# Fitting a nanobody around a methionine on a heavy-metal-associated domain

A methionine sits at the centre of this site on the target, a heavy-metal-associated domain-containing protein, and the binder, a nanobody, gathers side chains around it. All structures and binding outcomes here are computed predictions, untested by experiment.

Target sequence: MKKKFKLEDLDCANCAAKMEDAIKKIPGVNDASVSFMTQKMSIDAEDAKFDEIMKEVVAVCAKVEPDCKILF

Starting nanobody: EVQLVESGGGLVQPGGSLRLSCAASDYISNLFSIGWYRQAPGKGREFVAAIFSNGKIYYADSVKGRFTISRDNSKNTVYLQMNSLRAEDTAVYYCAADEGDDSVELYWGQGTQVTVSS

Backbone model:
Amino acid sequence: MKKKFKLEDLDCANCAAKMEDAIKKIPGVNDASVSFMTQKMSIDAEDAKFDEIMKEVVAVCAKVEPDCKILF
Amino acid sequence: EVQLVESGGGLVQPGGSLRLSCAASDYISNLFSIGWYRQAPGKGREFVAAIFSNGKIYYADSVKGRFTISRDNSKNTVYLQMNSLRAEDTAVYYCAADEGDDSVELYWGQGTQVTVSS
């Protein structure tokens, strides 16, 4: 399952790269992209665990940039 | 579709300056963002600077205080003024833009070479 999400208050290009790297390490994530210039992310992950994986995505992004919000 | 053409690259000594230009085929005032990435040999693409539609400007930490991004809407052109150049600034510099659609993909220019060498 591949889904795209808008991001709010992503103010740091290095933070986008760190988020992308951290998300790619989550078990069940097939691919991820966090784009600073578009203010969006794309997550490709296992269908059965997608909601569980997105909870971990929120957690890792909050560690990198607490003010950045993923808009579901 | 936005076409981007970079110019202004060249060979310069450390401490020197260059100004890069990026001419856009569409009104740059209509873009969500436009800016610069660079890629050194054998490395991945690195963010340099961007201007967003809300007027905010961002720089990579490695270039803050040395590089200035600006735009001239009447010429449909974005500039990157590069001062105090260092050997590690050597790269192909790419103009990149987001039109603000649903894609996470950027439009890219063909690149212009900047070489900083004594």

Numbering is sequential along each chain and follows no antibody scheme. That methionine, Met37, lies in a helical stretch with Phe36 and Thr38. The binder surrounds it with Ser33 from the CDR1 loop, Tyr37 from the framework, Ala50 and Phe52 from CDR2, and Ala96 and Leu106 from CDR3. Nearby, binder Phe47 and Tyr58 meet target Phe36, while CDR3 reaches target Lys40 on a strand.

Each variant is made from the incumbent, the best design so far, and compared with it.

## CDR1 and CDR2 around target Met37

Variant S33D behaves as a compromised binder in the prediction. Binder Ser33 rests against target Met37 and hydrogen-bonds to its backbone, whereas the aspartate variant has no reliable bound structure. Aspartate is larger, charged and normally unable to donate a side-chain hydrogen bond, any of which could matter here.

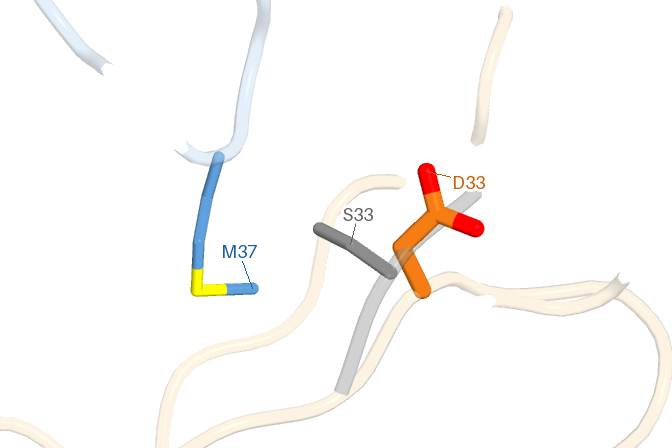
S33D beside target Met37, with the old side chain in gray, the new one in orange and the target in blue. Only one of the repeated predictions is pictured each time, with dashes for its possible hydrogen bonds; the discussion ignores those that don't recur across predictions.

From what the model says, F52H likely diminishes binding. Binder Phe52 lies against target Phe36, Met37 and Gln39. Histidine keeps a ring, but a smaller, more polar one that probably suits this greasy patch less well. Its own contacts are uncertain.

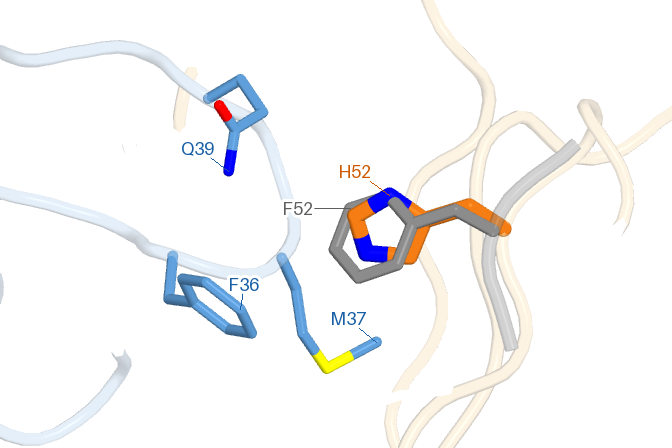
F52H with target Phe36, Met37 and Gln39.

When S33L, I34M and D102P are introduced, the predicted complex is far weaker. Leucine removes the hydroxyl of binder Ser33, while the other mutations alter residues that only graze the target, Ile34 at Met37 and Asp102 at Lys4 and Lys40. Crowding at position 33 is plausible, but no dependable structure emerges and the blame cannot be assigned.

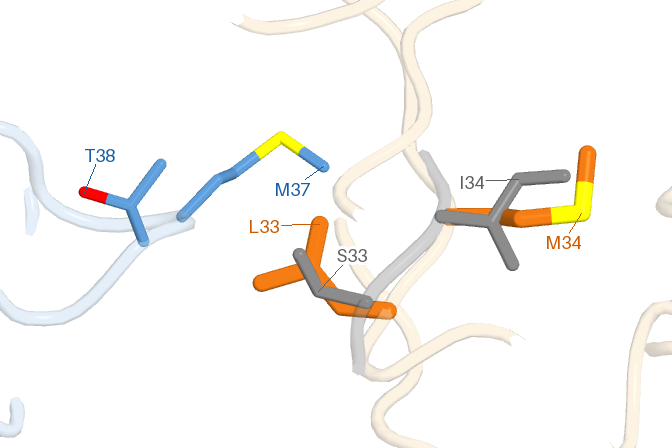
S33L and I34M laid onto the incumbent's pose, with target Met37 and Thr38.

Relative to the incumbent, S33Q with A97V and L106V makes the modelled interaction much weaker. All three sit near target Met37, which binder Ala97 brushes and Leu106 covers along with target Thr38. The new arrangement is unresolved, though glutamine may need too much room and the branched valines may fit poorly.

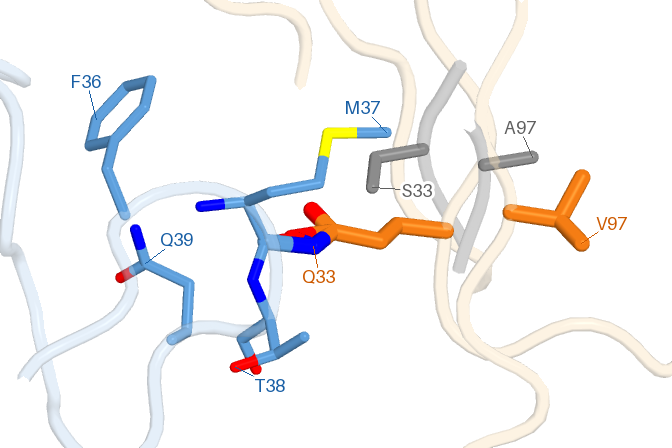
S33Q and A97V with target Phe36, Met37, Thr38 and Gln39.

Variant I28T is predicted to behave much like the incumbent. Neither isoleucine nor threonine at this CDR1 position keeps a contact with the target, which probably explains the tolerance. The starting design remains the incumbent.

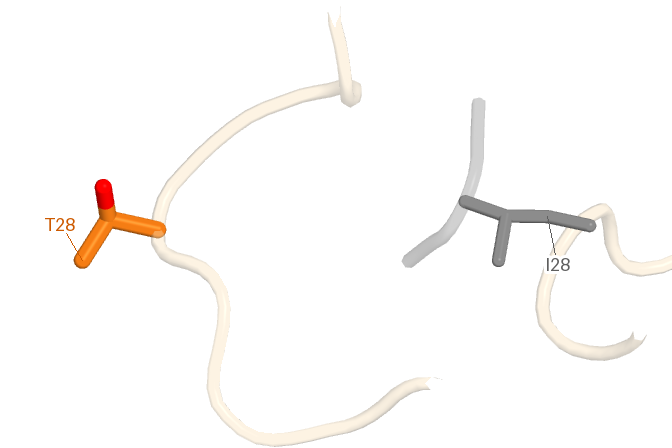
I28T, with the old binder laid onto the new pose and no target residue near enough to draw.

## The aromatic flank at target Phe36 and Asp11

According to the model, G35N with F52E and Y58F likely diminishes binding sharply. Binder Tyr58 leans on target Asp11 and Phe36 and hydrogen-bonds to Asp11, which a phenylalanine side chain cannot do. Glutamate replaces the Phe52 ring with a charge, and asparagine adds bulk where binder Gly35 skims target Met37. The variant cannot be placed reliably, and any of these could contribute.

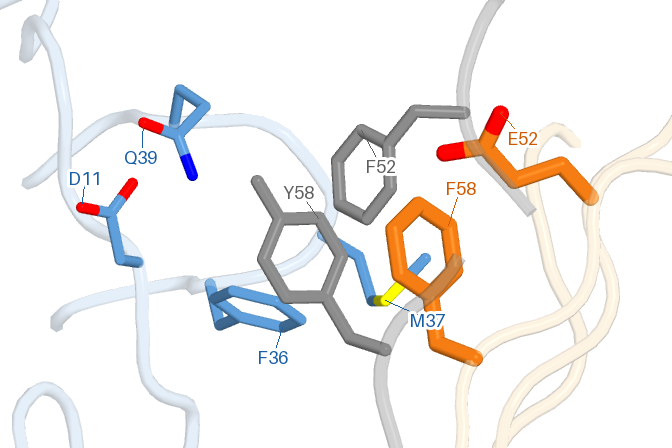
Y58F and F52E with target Asp11, Phe36, Met37 and Gln39.

When G35W, Y58R and D102V are introduced, the computed complex is much weaker. Arginine might in principle pair with target Asp11, but it gives up the ring that meets target Phe36. Tryptophan may not fit in glycine's place beside target Met37, and valine removes a charge near target Lys4 and Lys40. No trustworthy structure distinguishes these possibilities.

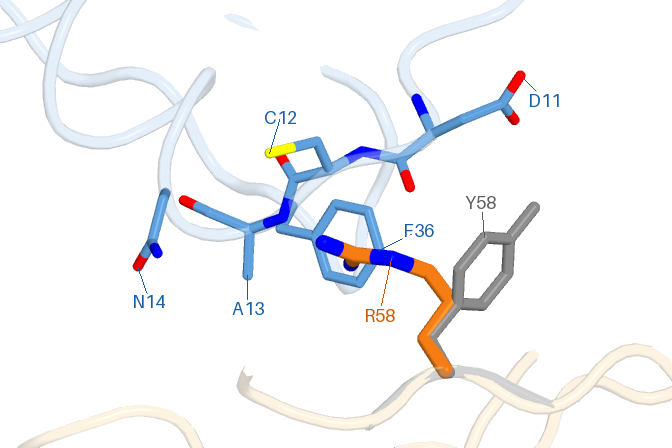
Y58R laid onto the incumbent's pose, with target Asp11, Cys12, Ala13, Asn14 and Phe36.

Relative to the incumbent, S33F with F52W and D98I makes the predicted interaction far weaker. Binder Ser33 and Phe52 already touch target Met37, and binder Asp98 sits against target Thr38. The new contacts are unknown, but the larger hydrophobic groups may overfill an occupied space.

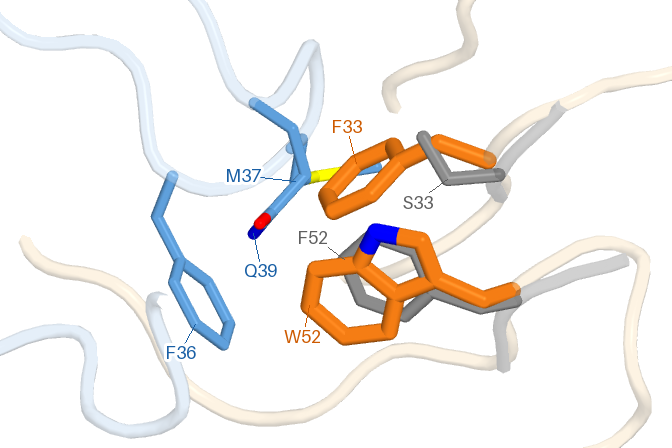
F52W and S33F laid onto the incumbent's pose, with target Phe36, Met37 and Gln39.

The variant carrying Y58E, G100N and D101N behaves as a poorer binder in the model. Glutamate trades the contacts of binder Tyr58 for a charge that may repel target Asp11. The other mutations lie by target Lys40, which binder Gly100 grazes and the Asp101 backbone hydrogen-bonds. Without a credible bound structure the cause stays open, and the starting design still stands.

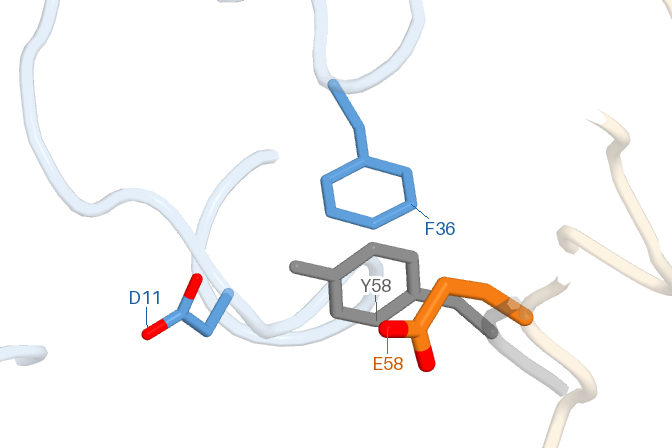
Y58E with target Asp11 and Phe36.

## CDR3 and the methionine pocket

From what the model says, I34M with G100L and L106P likely enhances binding, and all three are carried forward. Binder Pro106 keeps leucine's contacts with target Met37 and Thr38. Binder Met34 only brushes Met37, as isoleucine does, and Leu100 has no lasting contact.

The gains appear nearby: the backbone of binder Ser103 now hydrogen-bonds to target Lys40, and that of Val104 to target Ser35 and Thr38, although binder Ser33 loses its packing against Met37. Proline restricts the backbone and may hold CDR3 in a suitable shape, but no variant isolates its effect.

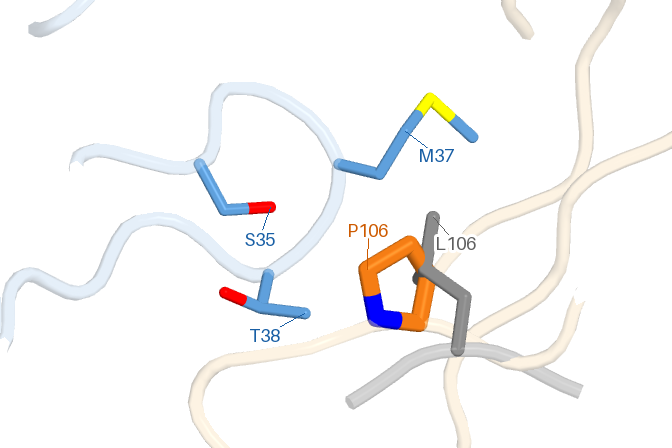
L106P with target Ser35, Met37 and Thr38.

When G35Y is introduced, the complex is expected to be far weaker. Binder Gly35 scarcely touches target Met37, yet with tyrosine there the model finds no convincing fit. Glycine probably leaves room for the methionine, so a residue can matter through the space it keeps free.

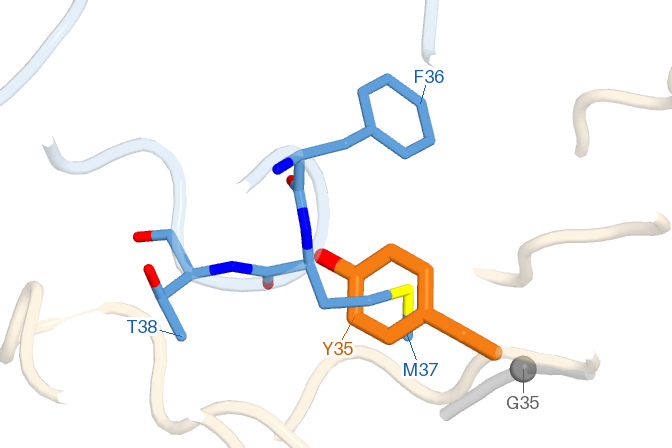
G35Y laid onto the incumbent's pose, with target Phe36, Met37 and Thr38.

Relative to the incumbent, D98S makes the predicted interaction stronger, and it is kept. Binder Ser98 preserves aspartate's packing against target Thr38 and adds a hydrogen bond to the backbone of target Met37, while the bond from binder Ser103 to target Lys40 drops out. A small, neutral hydrogen-bond donor seems to suit this backbone better than a carboxylate does, echoing binder position 33.

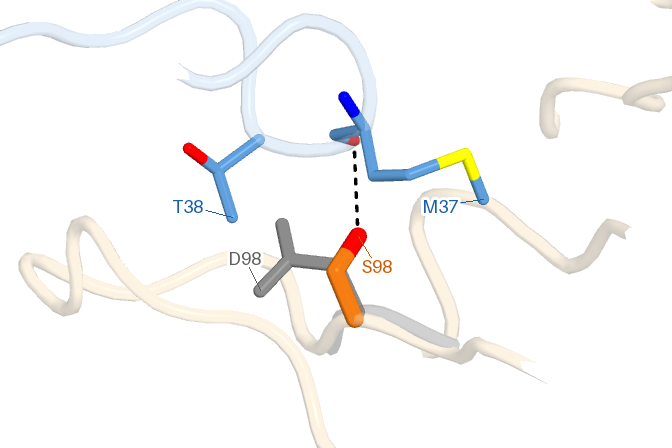
D98S with target Met37 and Thr38.

## The target's strands and the sides of the pocket

The variant carrying Y58S, D102Y and V104A behaves as a severely compromised binder in the prediction. In the incumbent, Val104 nestles against target Lys4, Lys40, Met41 and Ser42. Alanine reaches only Lys4, and keeps the backbone bond to target Thr38 while losing that to Ser35. Binder Ser58 still meets target Phe36 but lets go of Asp11, and Tyr102 merely skims target Lys40.

Elsewhere, binder Phe52 loses its packing against target Met37, and binder Asp101 its bond to Lys40. Shortening the side chains at 58 and 104 plausibly loosens the whole interface, though the three mutations cannot be separated.

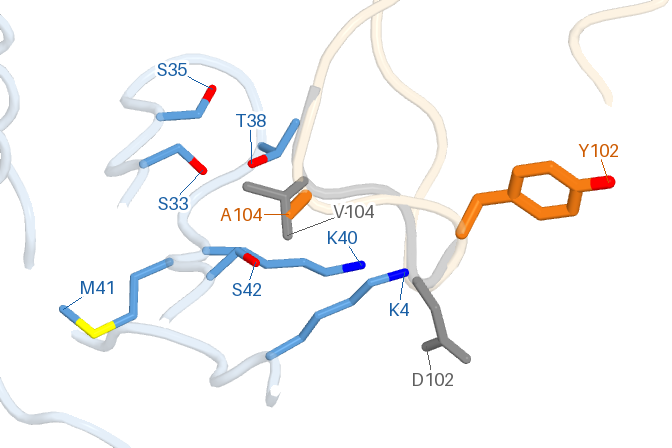
V104A and D102Y with target residues including Lys4, Ser35, Thr38, Lys40, Met41 and Ser42.

By the model's account, Y58L with S98Q and V104Y likely diminishes binding greatly. Leucine cannot reproduce the hydrogen bond to target Asp11, glutamine lengthens the small residue bonded to target Met37, and tyrosine may be too large for valine's place on the target's strands. These remain inferences, since the bound arrangement is uncertain.

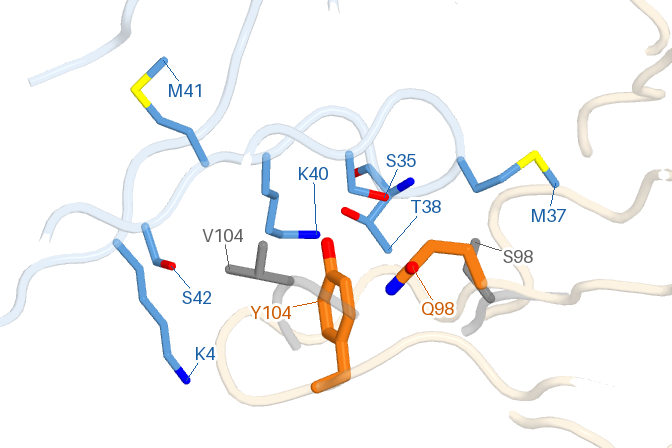
V104Y and S98Q laid onto the incumbent's pose, with target residues including Lys4, Met37, Thr38 and Lys40.

When F32N, Y58S and A96F are introduced, the modelled complex is much weaker. The binder loses the Phe32 ring that covers target Thr38 and Gln39 and the Tyr58 ring beside target Asp11 and Phe36. It also gains bulk where Ala96 meets target Met37. Both lost packing and crowding are possible, with no reliable structure to decide between them.

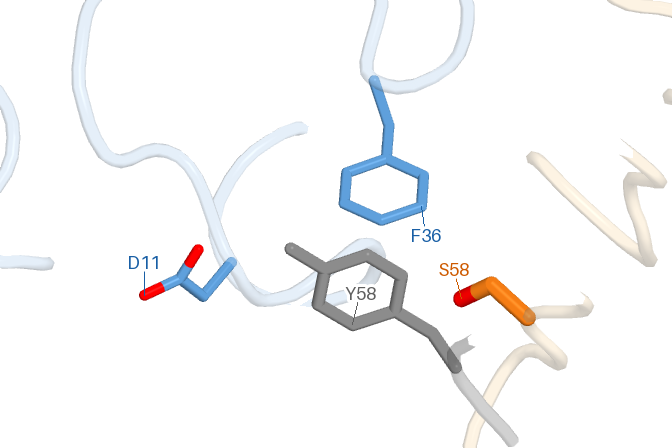
Y58S with target Asp11 and Phe36.

## The outer loop positions and CDR2

Relative to the incumbent, N30S makes the predicted interaction neither clearly stronger nor weaker, and it is set aside. This CDR1 position has no persistent target contact with either side chain, so the modest polar swap probably has little to disturb.

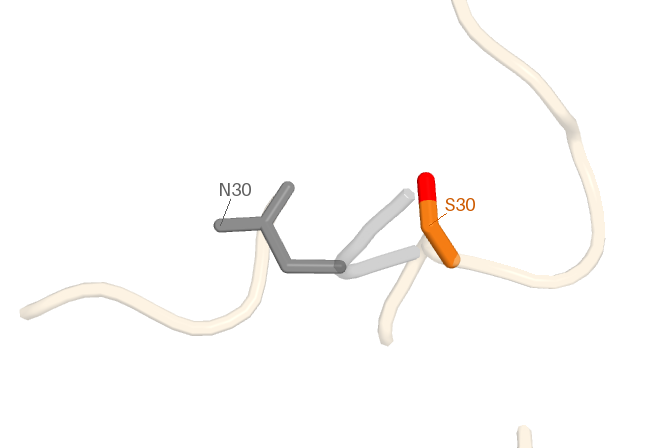
N30S, with no target residue near enough to draw.

Variant F52V behaves as a much poorer binder in the model. The contacts of binder Phe52 with target Phe36, Met37 and Gln39 give way to an unresolved complex. Valine is hydrophobic but short, and together with the histidine result this suggests that the position needs a broad, nonpolar ring.

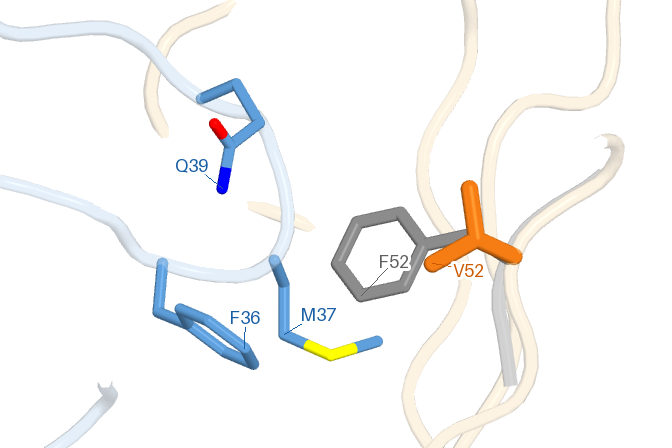
F52V with target Phe36, Met37 and Gln39.

From what the model says, I28T with N30S and E99I likely enhances binding, and the variant becomes the incumbent. None of these positions holds a target contact before or after, although the backbone bond from binder Ser103 to target Lys40 returns. I28T and N30S each change little alone (I28T on an earlier incumbent), which points tentatively to E99I or the combination. Direct contacts do not explain the gain.

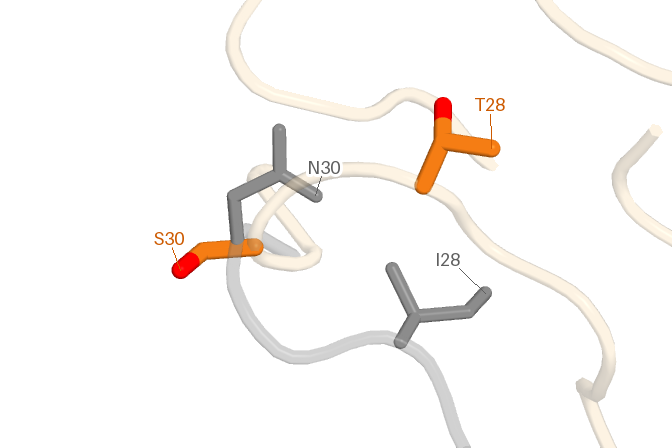
I28T and N30S, with the old binder laid onto the new pose and no target residue near enough to draw.

## The whole interface

The best design overall carries I28T, N30S, I34M, D98S, E99I, G100L and L106P. It is predicted to bind far better than the start, with a confidently modelled interface.

Final nanobody: EVQLVESGGGLVQPGGSLRLSCAASDYTSSLFSMGWYRQAPGKGREFVAAIFSNGKIYYADSVKGRFTISRDNSKNTVYLQMNSLRAEDTAVYYCAASILDDSVEPYWGQGTQVTVSS

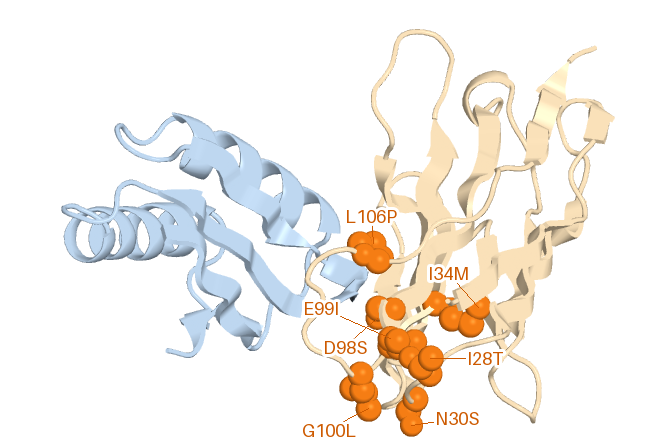
The final complex, with the target in pale blue, the binder in pale orange and side chains that differ from the start as orange spheres.

The predictions favor a close-fitting pocket for target Met37, lined by binder Tyr37, Ala50, Phe52, Ala96 and Pro106, with Gly35 leaving room. Small hydroxyl side chains at binder positions 33 and 98 hydrogen-bond to the methionine's backbone. Aromatic binder residues cover the surroundings: Phe32 on target Thr38 and Gln39, Phe47 on target Ala13 and Phe36, and Tyr58 on target Phe36 and Asp11.

Along the target's strands, they favor a medium-sized hydrophobic residue such as Val104, and a CDR3 whose backbone from 101 to 104 hydrogen-bonds to target Lys4, Ser35, Thr38 and Lys40. Binder Glu105 adds a bond to the target's own Ser33.

The clearest things to avoid in the binder are aspartate at 33 or 98, a bulky residue at 35, and a smaller or more polar one at 52. Replacing Tyr58 or Val104, or putting large side chains at 33, 96 or 98, also looks unfavorable, though that evidence comes only from combined mutations.